Engineer: One leucine on a helix of the target touches two helices of our 69-residue minibinder. The target is a TOD1/MUCI70 glycosyltransferase-like domain-containing protein from Mesangiospermae, possibly just one domain of it.

Target: MVNTNMLYQQHVLHVLPLFIFQGNADSFGGNLSTLVRFSYFDHQNDNKEVPCGFLKKFPISDSDQIWMEKCDNVVVVSAIFNDHDKIRQPKGLGSKTLENVCFFMFVDDVTLNGLEHHGLISLNSVEYKVGVWRLVKVTKVDLYENPAMNGIIPKYLVHRLFPNSKFSIWVDAKLQLVVDPLLLVHSLVISENVDMAISKHPYYVHTMEEAMATARWKKWWDVNALRVQMETYCEHGLLPWSPSKKPYVSDVPDSALILRRHGLRSNLFSCFMFNELDAFNPRDQLPFAFVRDHMKPNLKLNMFEVEVFEQLTVEYRHNLKRIDGTNSATKKVSPSRRTKRAHQDLLYVNSSCCGKCQKYLSTMWGKEESND

Starting binder: MDFTLAEILEDLGNAGESSSKSIIQRLLSRPERSEVVRDFARRVLDSSREVTPEILHELASFLRENGDD

Analyst: That is Leu183. Residues numbered above 69 are the target's, and the others are the binder's. All structures and effects here come from computation, not experiment.

Engineer: What does T4I/R26H do?

Analyst: Predicted affinity decreases. Ile4 gains contact with His186, but His26 only hydrogen-bonds to Glu192, whereas Arg26 forms a salt bridge there and also bonds to Asn302. Losing that charge pair may outweigh the gain.

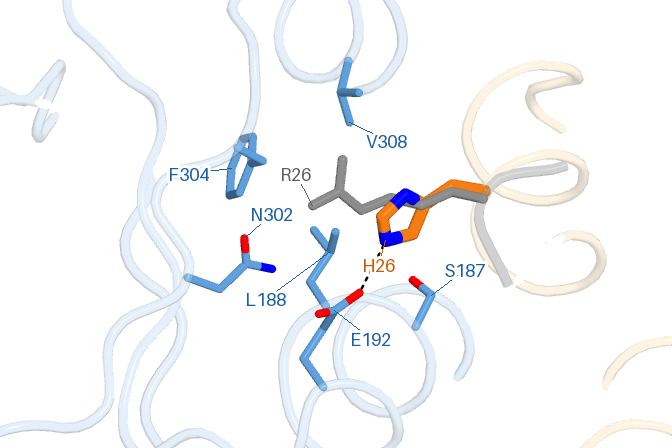
R26H near Glu192 and Asn302, with the old side chain gray, the new one orange and target residues blue. In every panel, a dashed line is a polar contact in that particular model; the text goes by what most predictions agree on, which may be fewer bonds.

Engineer: And D11E/E17M?

Analyst: It is a much poorer predicted binder. Met17 meets Gly92 just as Glu17 does. Asp11, on the first helix, hydrogen-bonds to Ser95 and to the backbone of Ser95 and Lys96. Glu11 loses the backbone bonds, probably because it is too long.

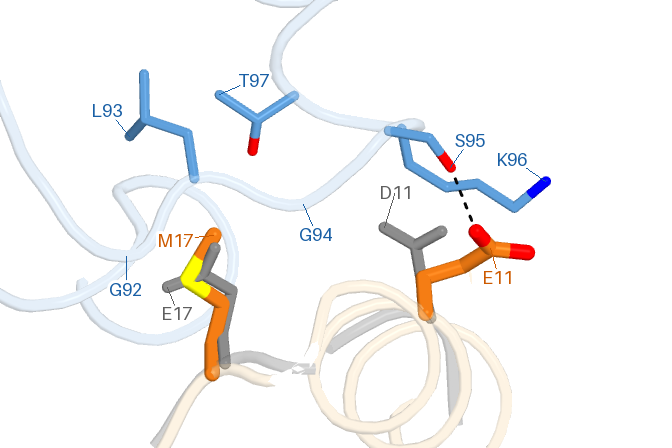
D11E/E17M beside Gly92, Ser95 and Lys96.

Engineer: Suppose D11E comes with R30L instead.

Analyst: Predicted affinity falls. Glu11 again misses the backbone. In the loop after the second helix, Leu30 touches Ser187 but cannot replace arginine's salt bridge to Glu192 or its bond to the Ser191 backbone. Either mutation could be responsible.

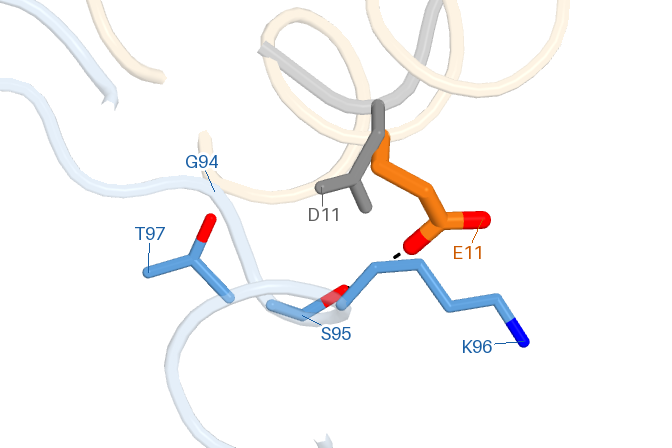
D11E beside Gly94, Ser95 and Lys96.

Engineer: How about S19N/K21L?

Analyst: Predicted affinity is essentially unchanged, so the parent stays. Loop residue Ser19 only grazes the target, while Asn19 bonds to the Asp180 backbone and meets Leu183. Leu21 gives up lysine's faint touch on Gln311.

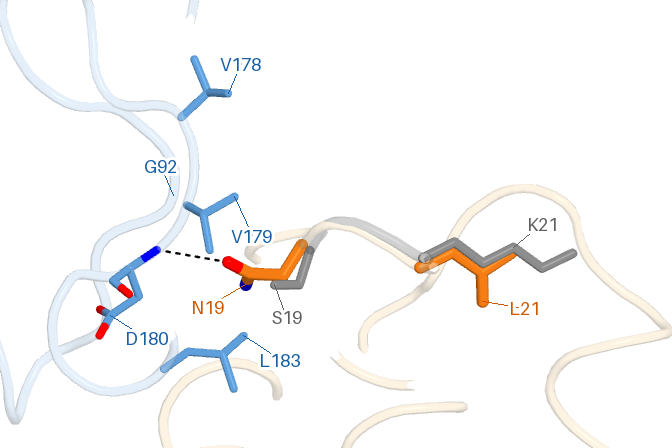
S19N/K21L near Val179, Asp180 and Leu183.

Engineer: What about L5F/L12N, in the first helix?

Analyst: Predicted affinity drops sharply. Phe5 rests against Leu183 and His186, which Leu5 only brushes, but Asn12 nearly loses leucine's contact with Asp180. A smaller, polar side chain may leave that spot poorly filled.

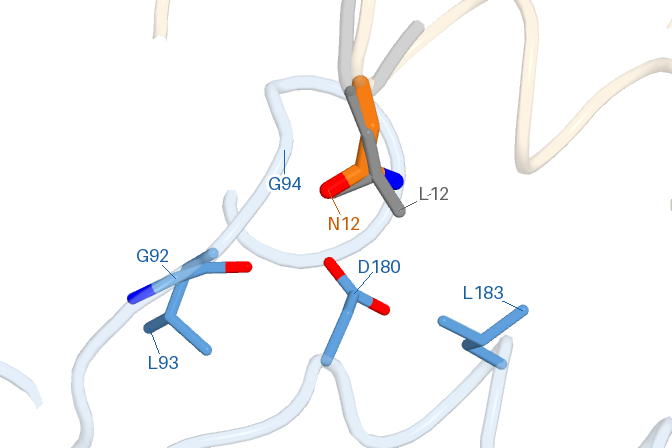
L12N near Gly94, Asp180 and Leu183.

Engineer: And L12D/L27R?

Analyst: This mutant is a far poorer predicted binder. It has no reliable placement on the target, so its contacts cannot be read. The parent's leucines lie against Asp180 and Ser187. Asp12 might repel Asp180, and Arg27 might be too bulky.

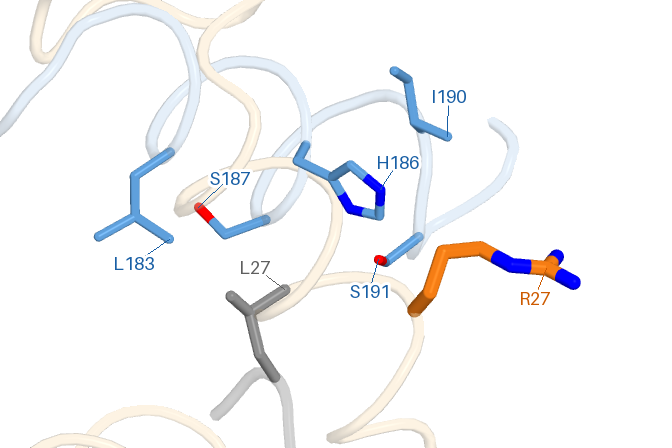
L27R near His186 and Ser187, with the mutant laid onto the parent's pose.

Engineer: What happens with L27T/S29N, in the second helix?

Analyst: Predicted affinity increases greatly, and this becomes the parent. Thr27 keeps leucine's contact with Ser187, and position 29 has no stable contact before or after. Elsewhere, Met1 gains His186, Ser22 gains Val308 and Ile23 loses Leu183. A small polar residue may suit Ser187, though the contacts do not fully explain so large a gain.

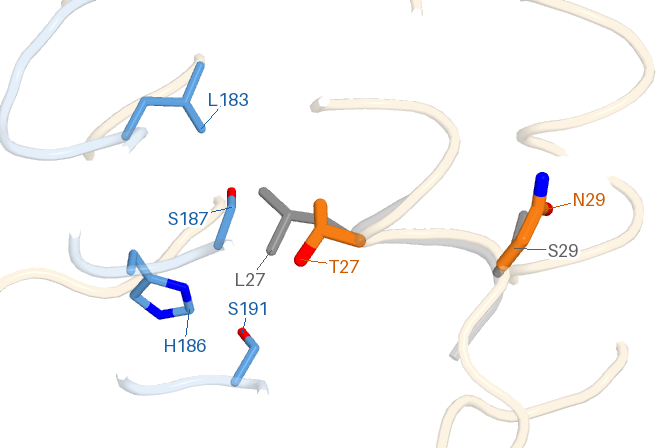
L27T/S29N near Ser187 and Ser191.

Engineer: From there, I23L/D68E?

Analyst: It is a better predicted binder, and both mutations carry forward. Leu23 reaches Leu183 in place of isoleucine's Leu184, keeping Ser187, Leu188 and Leu312. Position 68 makes no lasting contact either way. Leucine's shape may fit this greasy patch, but its effect is not isolated.

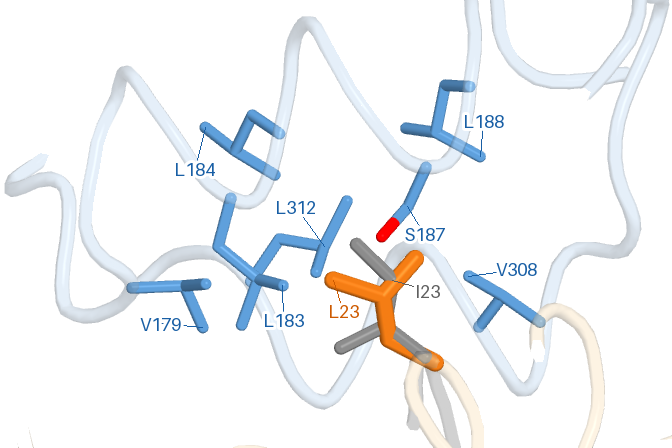
I23L among Leu183, Leu184, Leu188 and Leu312.

Engineer: What does I8R/S22D do?

Analyst: Predicted affinity decreases steeply. Ile8 in the first helix covers Leu182, Leu183 and His186, while Arg8 keeps only Leu182. Asp22 still bonds to Gln311 but loses serine's backbone bond there and its Val308 contact. Charge likely sits badly on these largely nonpolar surfaces.

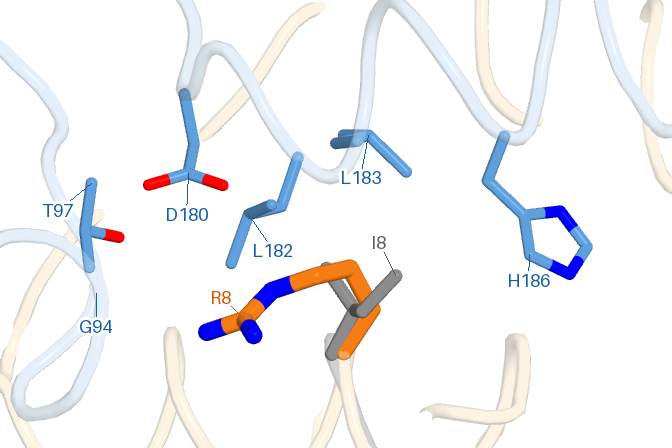
I8R beside Leu182, Leu183 and His186.

Engineer: And S20F/R26Q?

Analyst: That makes a poorer predicted binder. Phe20 trades serine's hydrogen bond to Gln311 for contact with Val179 and Leu183. Arg26 in this parent pairs with Glu192 and Glu305 and bonds to Asn302, whereas Gln26 only skims the area. As with histidine, the missing positive charge plausibly matters.

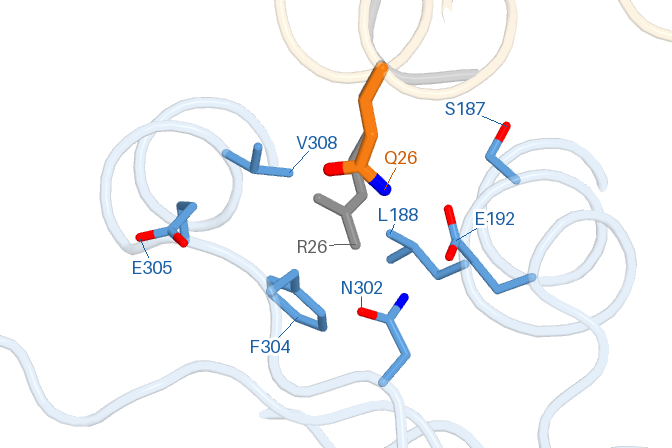
R26Q near Glu192, Asn302 and Glu305.

Engineer: How does L12S/S20R fare?

Analyst: Predicted affinity is far lower. Leu12 now lies against Asp180 and Leu183, but Ser12 hardly reaches Asp180. Arg20, like phenylalanine, meets Val179 and Leu183 and drops the Gln311 bond. Every polar replacement of Leu12 so far accompanies a large loss, although always with another mutation.

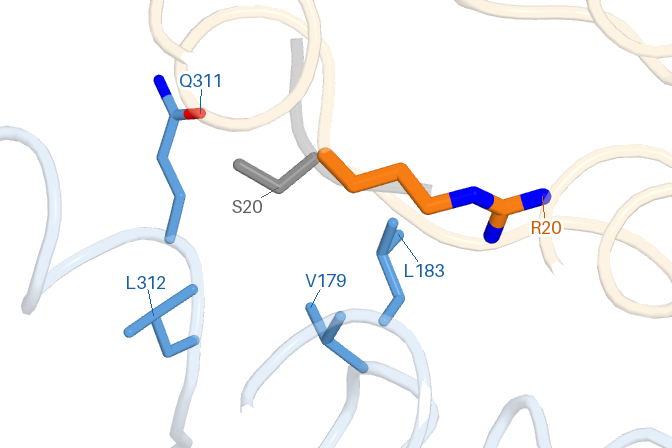
S20R near Val179, Leu183 and Gln311.

Engineer: What about F3W/L9S?

Analyst: It is a much poorer predicted binder. Trp3, in the opening loop, keeps phenylalanine's partners Lys96, Asn100 and Leu182, and Ser9 loses only a light touch on Leu183. Yet the binder shifts, and Lys21's backbone bond to Gln311 goes. The larger ring or a less stable helix could be the cause.

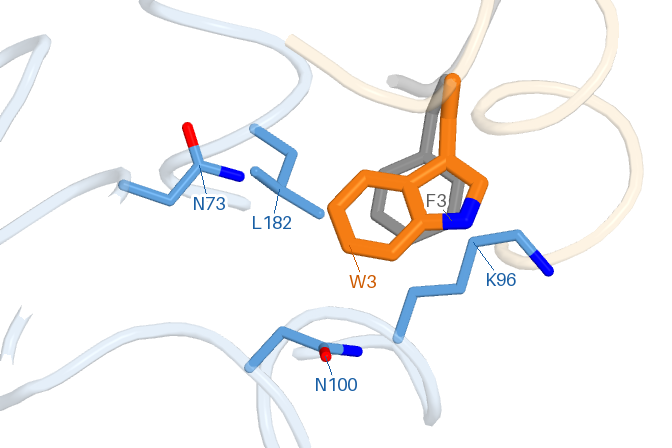
F3W beside Lys96, Asn100 and Leu182.

Engineer: And M1S/D2Y, at the very tip?

Analyst: Predicted affinity holds about level, and the parent stays. Ser1 abandons methionine's contacts with Leu182, His186 and Ile190. Unlike the unengaged Asp2, Tyr2 covers those, adds Phe167 and Val185, and bonds to the Leu182 backbone. One bulky side chain seems to stand in for the other.

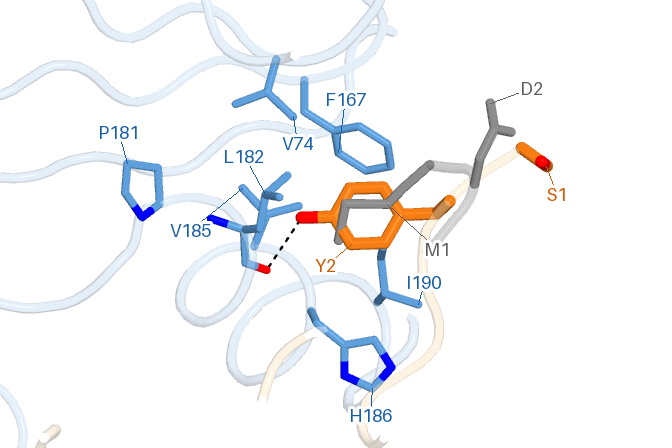
M1S/D2Y near Phe167, Leu182, His186 and Ile190.

Engineer: What comes of D2S/L23Q?

Analyst: Predicted affinity goes down. Ser2 merely brushes Asn73. Gln23 hydrogen-bonds to Ser187 but loses Leu188, and the bonds from Ser20 and Lys21 to Gln311 disappear. An amide among leucines may unsettle this stretch.

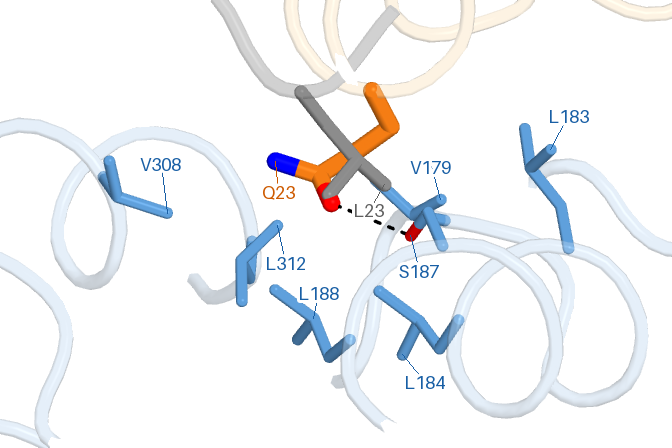
L23Q among Leu183, Ser187, Leu188 and Leu312.

Engineer: And F3Y/L23I?

Analyst: The mutant is a comparable predicted binder, and neither mutation is kept. Tyr3 retains Lys96 and Leu182 and hydrogen-bonds to Asn100. Ile23 returns from Leu183 to Leu184. Either the effects cancel or both are small, which argues for caution in crediting leucine earlier.

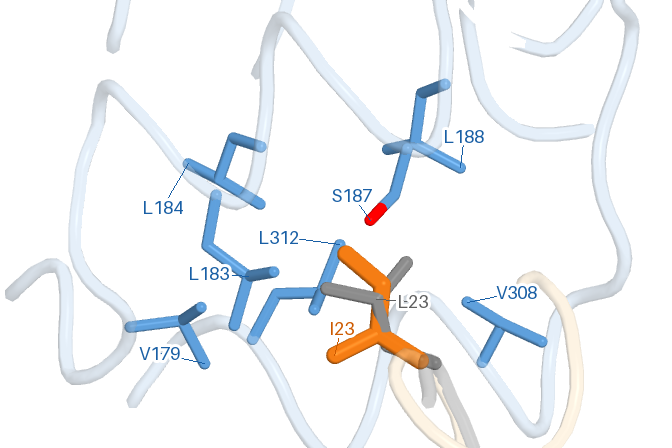
L23I among Leu183, Leu184, Leu188 and Leu312.

Engineer: What does F3R/I8H do?

Analyst: Predicted affinity falls a long way. Arg3 loses phenylalanine's contacts with Asn100 and Leu182 and only grazes Lys96, which may repel it. His8 keeps Leu182 and His186 but, like Arg8, misses Leu183. Both positions appear to need nonpolar surface.

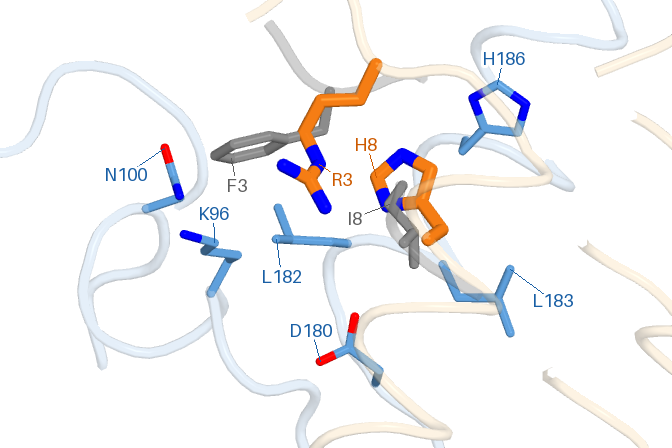
F3R/I8H near Lys96, Leu182, Leu183 and His186.

Engineer: So which design is best overall?

Analyst: The one carrying I23L/L27T/S29N/D68E. It is a far better predicted binder than the start, with a confidently modelled interface in which Thr27 also hydrogen-bonds to Ser187.

Final binder: MDFTLAEILEDLGNAGESSSKSLIQRTLNRPERSEVVRDFARRVLDSSREVTPEILHELASFLRENGED

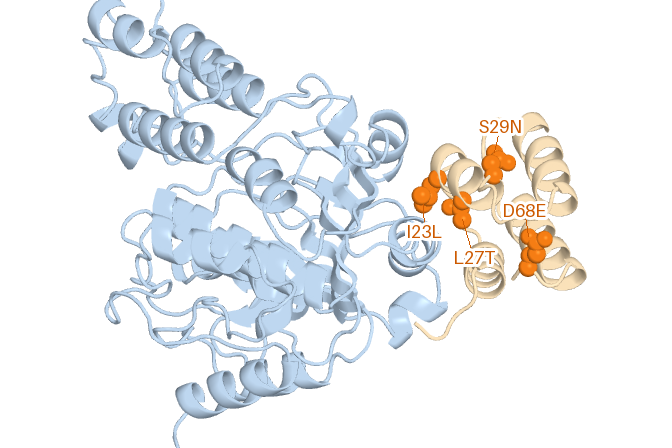
The final complex, with the target pale blue, the binder pale orange and side chains that differ from the start as orange spheres.

Engineer: What does this target want from a binder?

Analyst: The predictions favor nonpolar cover around Leu182, Leu183 and His186: phenylalanine or tyrosine at 3, Ile8, Leu12, and a bulky residue at 1 or 2. Leucine or isoleucine at 23 suits Leu188 and Leu312. Around that core they favor short Asp11 at Ser95 and Lys96, Ser20 and Ser22 at Gln311, small Thr27 at Ser187, and Arg26 and Arg30 facing Glu192. They disfavor polar or charged residues at 8, 12 and 23, arginine and perhaps tryptophan at 3, lengthening Asp11, enlarging Ser20 and removing either arginine. Since the mutations come in pairs, each single-position preference remains an inference.